# Side-chain chemistry of a minibinder against a DUF1292 protein

The binding site on this DUF1292 domain-containing protein from Paenibacillaceae is a largely helical surface where aromatic side chains lie among glutamates and aspartates. A binder must cover it while compensating for the water that those carboxylates give up. All structures and outcomes below are computed predictions, and none has been checked by experiment.

Target sequence: MMRIERLNRLKETYGREIELIDGEGGTETFELLAEYRVGDAVYAALQTPDMRRNDEIAFFRVETRDDGSFELADIEDEDEWETAAEGYDELIFEESAGDRGSLE

Starting minibinder, 68 residues: NFFLFAFAYIYEIDLEKIEEKDGEILYKLRIKFRDENGDKYLLIIKILVKDGEIIGIYPGNFYRLRAQ

The two are predicted to dock like this:
Amino acid sequence: MMRIERLNRLKETYGREIELIDGEGGTETFELLAEYRVGDAVYAALQTPDMRRNDEIAFFRVETRDDGSFELADIEDEDEWETAAEGYDELIFEESAGDRGSLE
Amino acid sequence: NFFLFAFAYIYEIDLEKIEEKDGEILYKLRIKFRDENGDKYLLIIKILVKDGEIIGIYPGNFYRLRAQ
Repeated sequence: MMRIERLNRLKETYGREIELIDGEGGTETFELLAEYRVGDAVYAALQTPDMRRNDEIAFFRVETRDDGSFELADIEDEDEWETAAEGYDELIFEESAGDRGSLE
Repeated sequence: NFFLFAFAYIYEIDLEKIEEKDGEILYKLRIKFRDENGDKYLLIIKILVKDGEIIGIYPGNFYRLRAQ
């Protein structure tokens, strides 16, 4: 059983949207869907309007710098990506299951 | 997406019991697909069973990992 906890540090720091800078110096605004812990790792699920139209979600690993600021790192390992995706899916399901009442 | 299922094939299926309460068992079905371009997909479905019968099927999200 995977333990998953919603966090609010990114939302409290940046609000509902996060701007990311690509390697070409351009910026793209993402909606922050969730920040959550899975085991010892913390992930963020982000989405642009274009991604939403295509039913896509981007996952990043959230890392804390020594000064306490946050960094969103790419997840390149497939097993880690699966962990982040499954974690998000469980988080959303558990939050919705409370409303459904079917397994309370 | 329906199109994704039409042009990809399954390379892994896993079924896990994740919760049991009041005679109901909740299963998680993970299905992994690979398409012709090397992209991988994860579909997660929750299945609620009571007295040996499926009483609910809850498609979760469909997650895509693009080839790098």

Each mutant is made from and compared with the baseline, the best design up to that point.

## 1. Tyrosine in place of Lys46

Lys46, on binder strand 3, forms a salt bridge with target Asp89 and rests against Phe93. With tyrosine here, binding is expected to decrease relative to the baseline. The mutant cannot be placed reliably on the target, so its contacts are unknown, though losing the positive charge is a plausible cause. Lys46 stays.

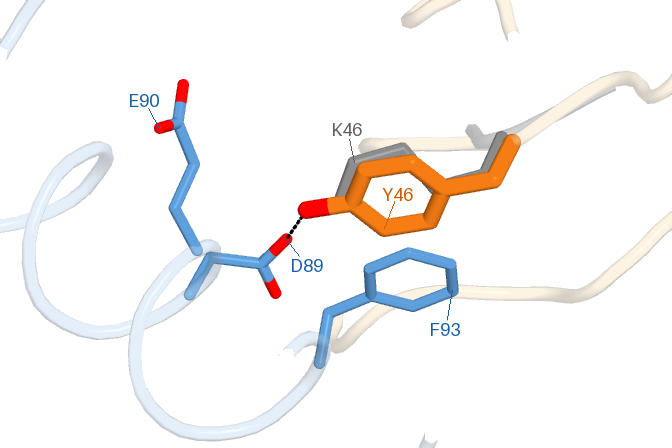
Tyrosine (orange) in place of binder Lys46 (gray), with target Asp89, Glu90 and Phe93 (blue). Each close-up shows one of several predicted models, with close polar atoms joined by dashes; the description keeps to bonds found in a majority of the models.

## 2. Arginine in place of Lys46

This mutation replaces the same lysine beside target Asp89 and Phe93. If arginine is introduced, the prediction for binding is a large improvement. Arg46 keeps both contacts and adds a salt bridge to target Glu90, probably because its broad guanidinium group can span neighboring carboxylates. Elsewhere, binder Arg34 and Lys40 gain contacts while Tyr11 and Lys28 lose polar ones. This mutant becomes the baseline.

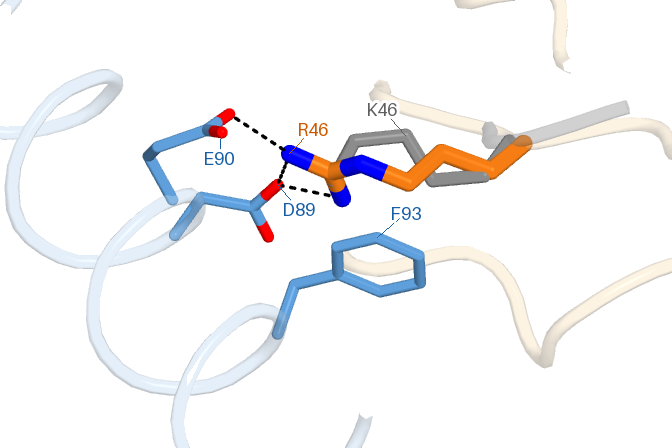
Arginine in place of binder Lys46, with target Asp89, Glu90 and Phe93.

## 3. Arginine in place of Lys40

Lys40, on binder strand 3, pairs with target Glu78 and Glu82 and lies against Trp81. Under this mutation, predicted affinity goes down. Arg40 engages only Glu78, which loses its salt bridge to binder Arg34. The bulkier arginine may fit less well and compete with its neighbor, and Lys40 is retained.

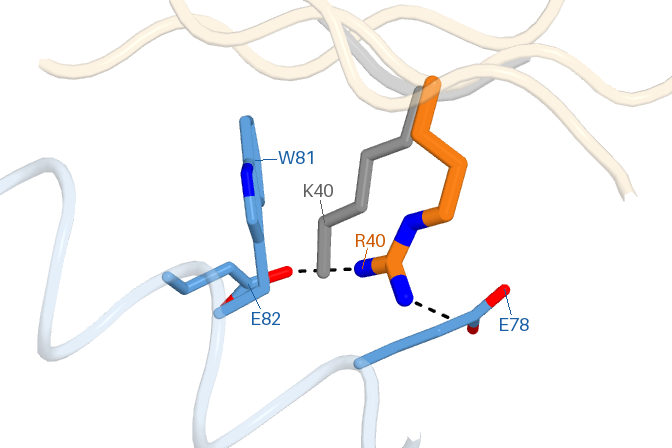
Arginine in place of binder Lys40, with target Glu78, Trp81 and Glu82.

## 4. Asparagine in place of Tyr63

Tyr63, on binder strand 5, nestles among target Phe59, Trp81, Ala85 and Tyr88 and hydrogen-bonds to Asp89. The binder bearing asparagine is predicted to stick far worse than the baseline. Asn63 reaches only Trp81 and Ala85, and binder Tyr58 and Asn61 lose their respective contacts with target Phe93 and Asp89. The small amide probably leaves much of this hydrophobic patch uncovered.

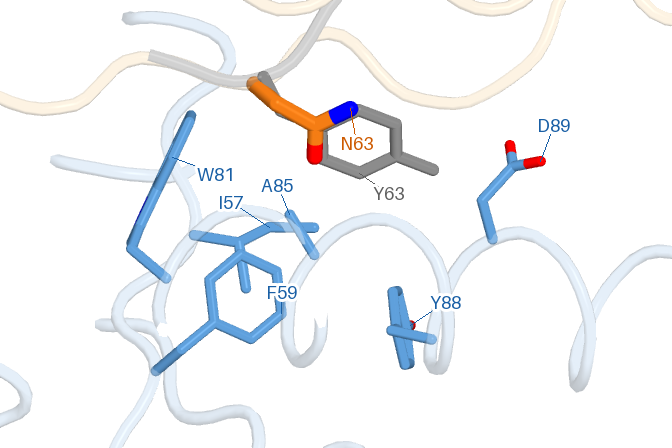
Asparagine in place of binder Tyr63, with target Phe59, Trp81, Ala85, Tyr88 and Asp89.

## 5. Proline in place of Arg66

Arg66, in a loop near the binder's C-terminus, forms a salt bridge with target Glu56. Against the target, the proline form is modelled to perform worse than the baseline. Pro66 touches target Trp81, but the bridge disappears, and binder Arg34 and Lys40 lose contacts. The new packing apparently cannot make up for the charge pair.

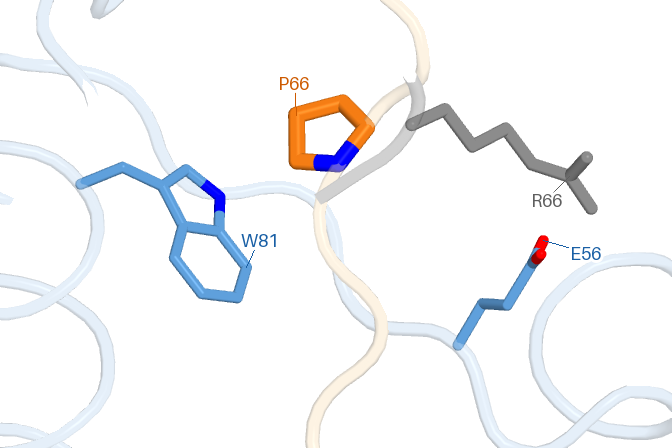
Proline in place of binder Arg66, with target Glu56 and Trp81.

## 6. Glutamate in place of Arg46

Binder Arg46 bridges target Asp89 and Glu90 and leans on Phe93. Once glutamate is substituted, binding is expected to fall far below the baseline. No dependable bound arrangement emerges. Repulsion between the new carboxylate and the target's acidic pair is the likely explanation.

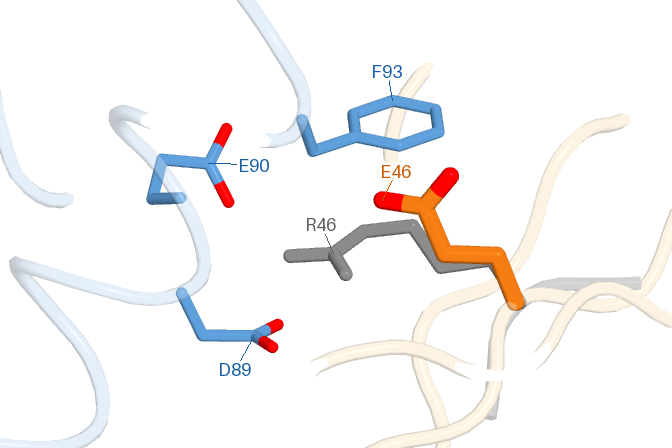
Glutamate in place of binder Arg46, overlaid on the earlier design's pose, with target Asp89, Glu90 and Phe93.

## 7. Methionine in place of Arg46

A long, uncharged side chain now replaces the arginine that meets target Asp89, Glu90 and Phe93. If methionine is introduced, the computed verdict for binding is impairment. Met46 touches Glu90 and Phe93 without salt bridges, and the binder shifts on the target, rearranging other contacts. Packing alone seems unable to match arginine, which stays.

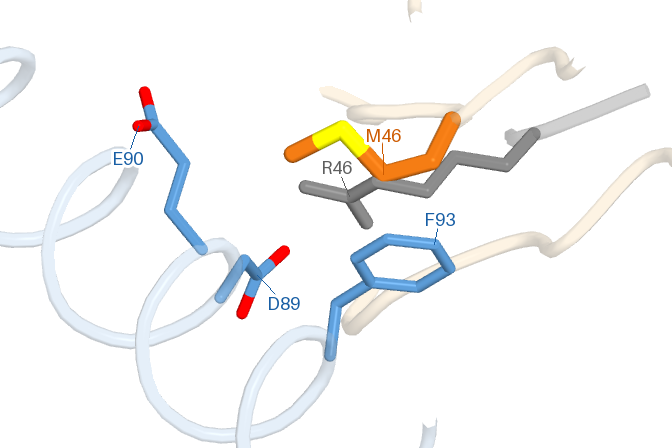
Methionine in place of binder Arg46, with target Asp89, Glu90 and Phe93.

## 8. Glutamate in place of Leu26

Leu26, on binder strand 2, sits against target Phe93. Under this mutation, predicted affinity drops sharply. Glu26 finds no lasting partner, and among other changes, binder Glu16 comes close to the like-charged target Glu86. The cost probably reflects both lost hydrophobic contact and added negative charge near an acidic surface.

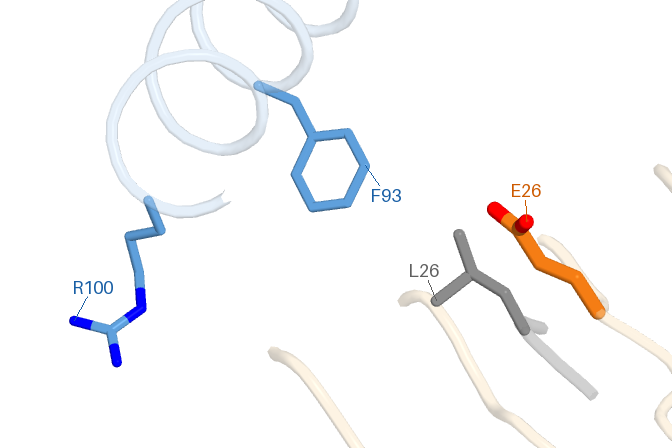
Glutamate in place of binder Leu26, with target Phe93 and Arg100.

## 9. Histidine in place of Arg30

Arg30, on binder strand 2, lies along target Glu86 and forms a salt bridge with it. The binder bearing histidine is predicted to hold the target far less well than the baseline. His30 still touches Glu86 but offers a hydrogen bond instead of the bridge. Histidine is shorter and mostly neutral, which suggests that charge and reach matter here.

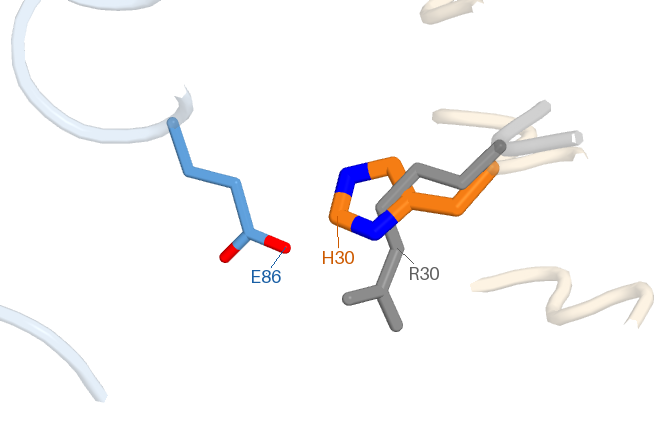
Histidine in place of binder Arg30, with target Glu86.

## 10. Valine in place of Arg66

Binder Arg66 pairs with Glu56 in a target loop. The valine form performs worse than the baseline in the prediction. Val66 only grazes target Glu56 and Ile57. As with proline, the missing salt bridge is the simplest explanation, and Arg66 is kept.

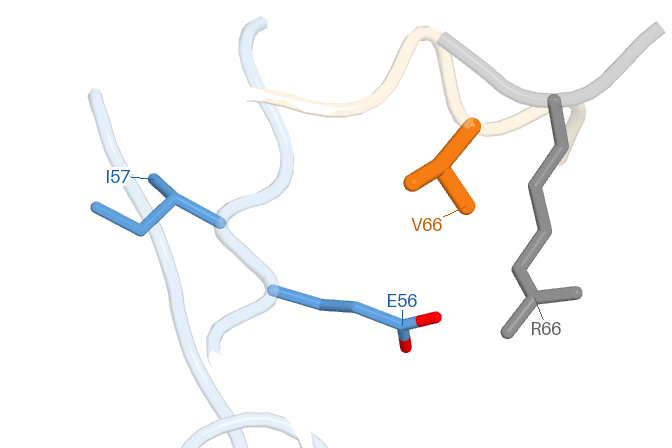
Valine in place of binder Arg66, with target Glu56 and Ile57.

## 11. Arginine in place of Leu65

Leu65, on binder strand 5, contacts target Glu78 and Trp81. With arginine here, binding is expected to increase relative to the baseline. Arg65 preserves that packing and hydrogen-bonds to the backbone of target Ile75 and Glu76. Its aliphatic stem appears to stand in for leucine while its tip reaches the loop's carbonyl groups. The mutation joins Arg46 in the new baseline.

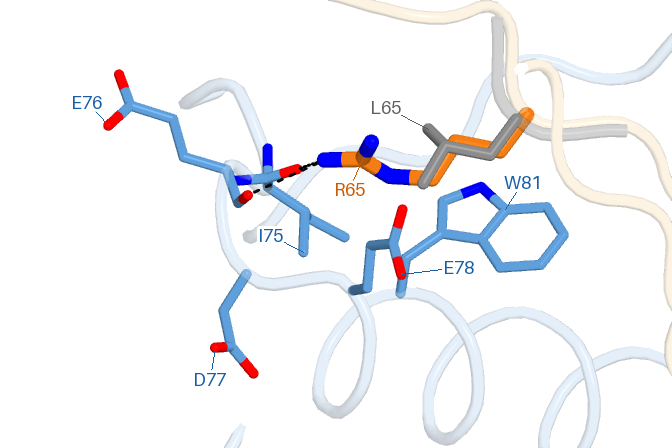
Arginine in place of binder Leu65, with target Ile75, Glu76, Glu78 and Trp81.

## 12. Tyrosine in place of Arg64

Arg64, on binder strand 5, pairs with target Glu56 in the starting design but now only brushes Glu56 and Trp81. If tyrosine is introduced, the prediction is essentially no change in binding. Tyr64 settles against Glu56, apparently trading one marginal contact for another. The mutation is not carried forward.

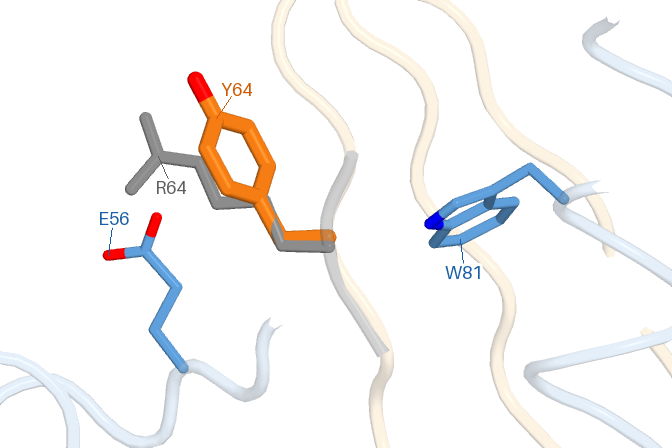
Tyrosine in place of binder Arg64, with target Glu56 and Trp81.

## 13. Lysine in place of Arg64

Lysine conserves the charge of binder Arg64, which skims target Glu56 and Trp81. Under this mutation, computed affinity holds about steady. Lys64 forms a salt bridge with Glu56, perhaps adding little because binder Arg66 already pairs with that carboxylate in the baseline. Arg64 remains.

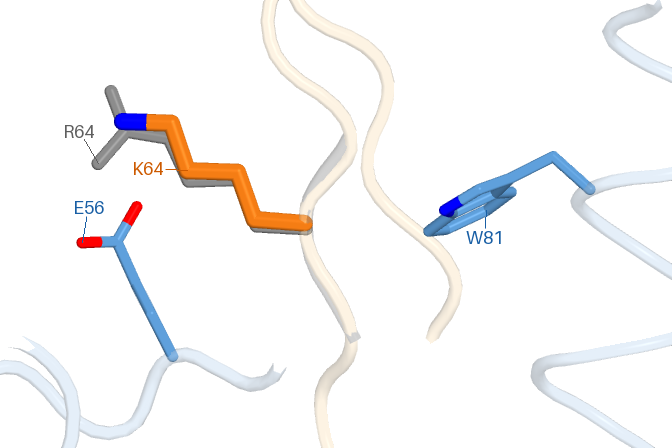
Lysine in place of binder Arg64, with target Glu56 and Trp81.

## 14. Isoleucine in place of Arg65

Binder Arg65 bonds to the backbone of target Ile75 and Glu76 and lies across Glu78 and Trp81. The binder bearing isoleucine is predicted to stick far worse than the baseline. Ile65 keeps the packing, but its side chain cannot donate hydrogen bonds. Binder Lys28 and Arg34 also lose salt bridges, which may help explain the size of the drop.

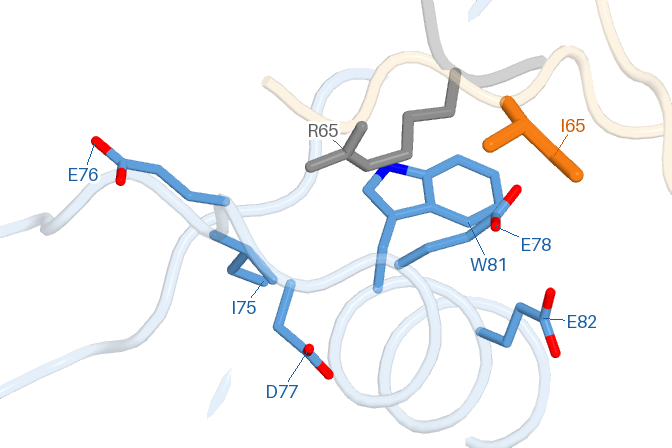
Isoleucine in place of binder Arg65, with target Ile75, Glu76, Glu78 and Trp81.

## 15. Tryptophan in place of Tyr11

Tyr11, on binder strand 1, makes only glancing contact with target Glu82. The tryptophan form is modelled to perform on a par with the baseline. Trp11 has no persistent target contact, suggesting a peripheral position. Binder Arg65 gains a salt bridge to target Glu78, while binder Lys40 leaves target Trp81. Tyr11 is retained.

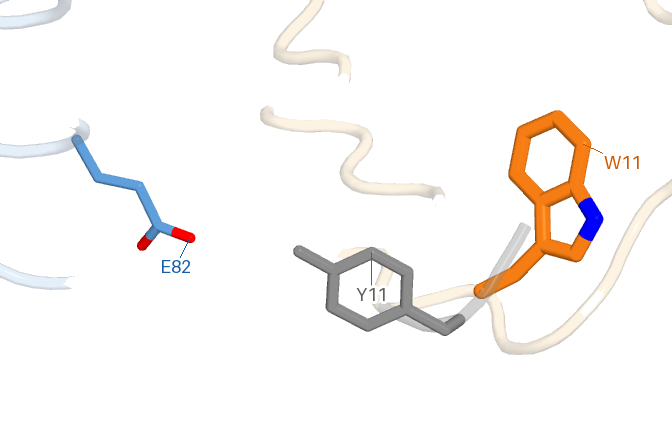
Tryptophan in place of binder Tyr11, with target Glu82.

## 16. Glutamine in place of Ile44

Ile44, on binder strand 3, fits against target Glu86 and Asp89. Once glutamine is substituted, binding is expected to decrease relative to the baseline. Gln44 still touches Glu86 and hydrogen-bonds to Asp89, but binder Asn61 loses its own bond to Asp89, and binder Tyr58 leaves target Phe93. The new bond therefore seems to displace existing interactions.

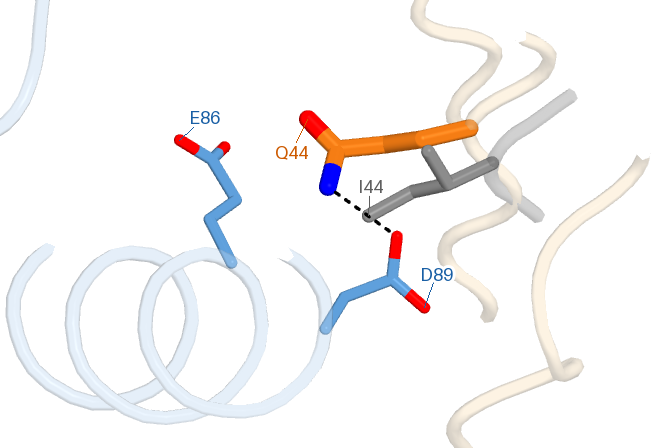
Glutamine in place of binder Ile44, with target Glu86 and Asp89.

## 17. Tyrosine in place of Arg65

Binder Arg65 reaches past target Glu78 and Trp81 to the backbone of Ile75 and Glu76. If tyrosine is introduced, binding is predicted to be impaired. Tyr65 retains the packing and the bond to Glu76 but misses Ile75. A neutral hydroxyl seems only a partial substitute for the guanidinium group, consistent with the larger loss for isoleucine.

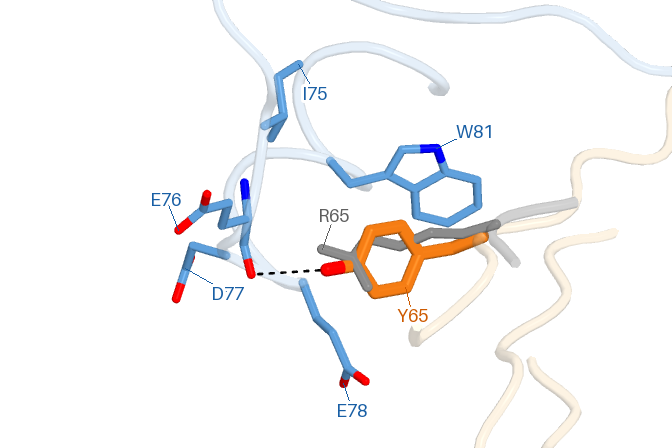
Tyrosine in place of binder Arg65, with target Ile75, Glu76, Glu78 and Trp81.

## 18. Threonine in place of Tyr63

Binder Tyr63 spans target Phe59, Trp81, Ala85, Tyr88 and Asp89. Under the threonine mutation, modelled affinity falls steeply. Thr63 touches only target Ile57 and Trp81. Binder Asn61 rearranges against target Asp89, and binder Tyr58 loses target Phe93. Like asparagine, threonine is probably too small to fill the space of the ring.

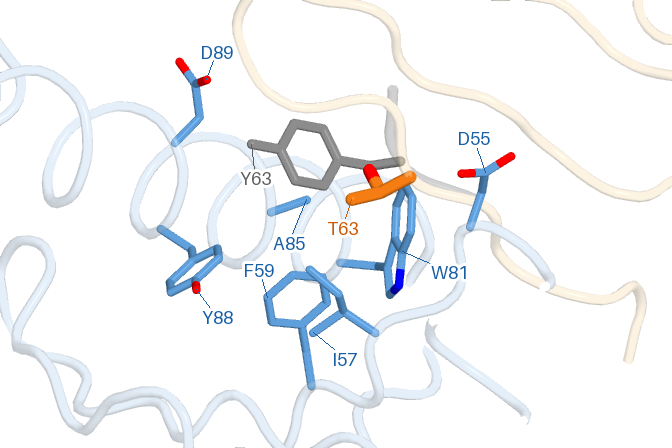
Threonine in place of binder Tyr63, with target Ile57, Phe59, Trp81, Tyr88 and Asp89.

## 19. Phenylalanine in place of Tyr63

Phenylalanine shares the ring of binder Tyr63, which sits among target Phe59, Trp81, Ala85 and Tyr88 while its hydroxyl bonds to Asp89. This form is predicted to perform worse than the baseline. Phe63 keeps the packing, but the hydrogen bond is gone, as is the contact of binder Tyr58 with target Phe93. The loss is smaller than with asparagine or threonine, suggesting that ring and hydroxyl both contribute.

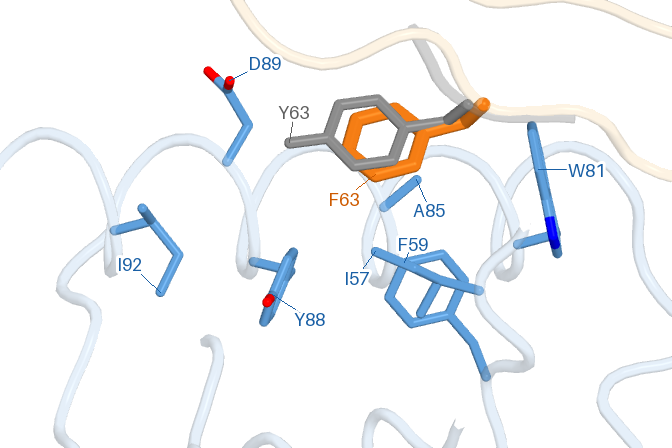
Phenylalanine in place of binder Tyr63, with target Phe59, Trp81, Ala85, Tyr88 and Asp89.

## The final design and the preferences of the site

The best design carries arginine in place of both Lys46 and Leu65. Its interface is modelled with confidence, and it is predicted to bind far better than the starting design.

Final sequence: NFFLFAFAYIYEIDLEKIEEKDGEILYKLRIKFRDENGDKYLLIIRILVKDGEIIGIYPGNFYRRRAQ

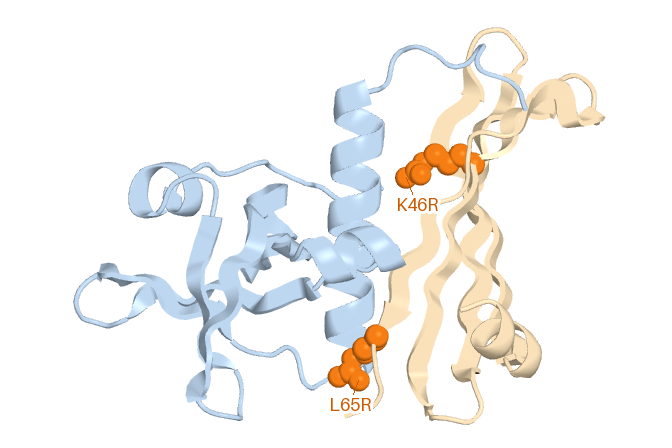
The final complex, with the target pale blue, the binder pale orange and the side chains that differ from the start as orange spheres.

The predictions favor a binder whose strands present long, positively charged side chains to the target's carboxylates. Binder Arg46 pairs with target Asp89 and Glu90, and binder Arg30, Lys40 and Arg66 meet target Glu86, Glu82 and Glu56, respectively. Shape matters alongside charge, since arginine is preferred at position 46 and lysine at 40. At position 65, the favored side chain both packs against target Trp81 and donates hydrogen bonds to the nearby loop backbone, which arginine does best among those tried.

Between these charges, the predictions favor tyrosine at binder position 63 to cover the aromatic patch and bond to target Asp89, with nonpolar packing from binder Leu26 and Ile44. Positions 11 and 64 accept the substitutions tried without benefit. The changes predicted to weaken binding, and so to avoid, include acidic residues at 26 or 46, small side chains at 63, glutamine at 44, and loss of the positive side chain at 30, 46, 65 or 66.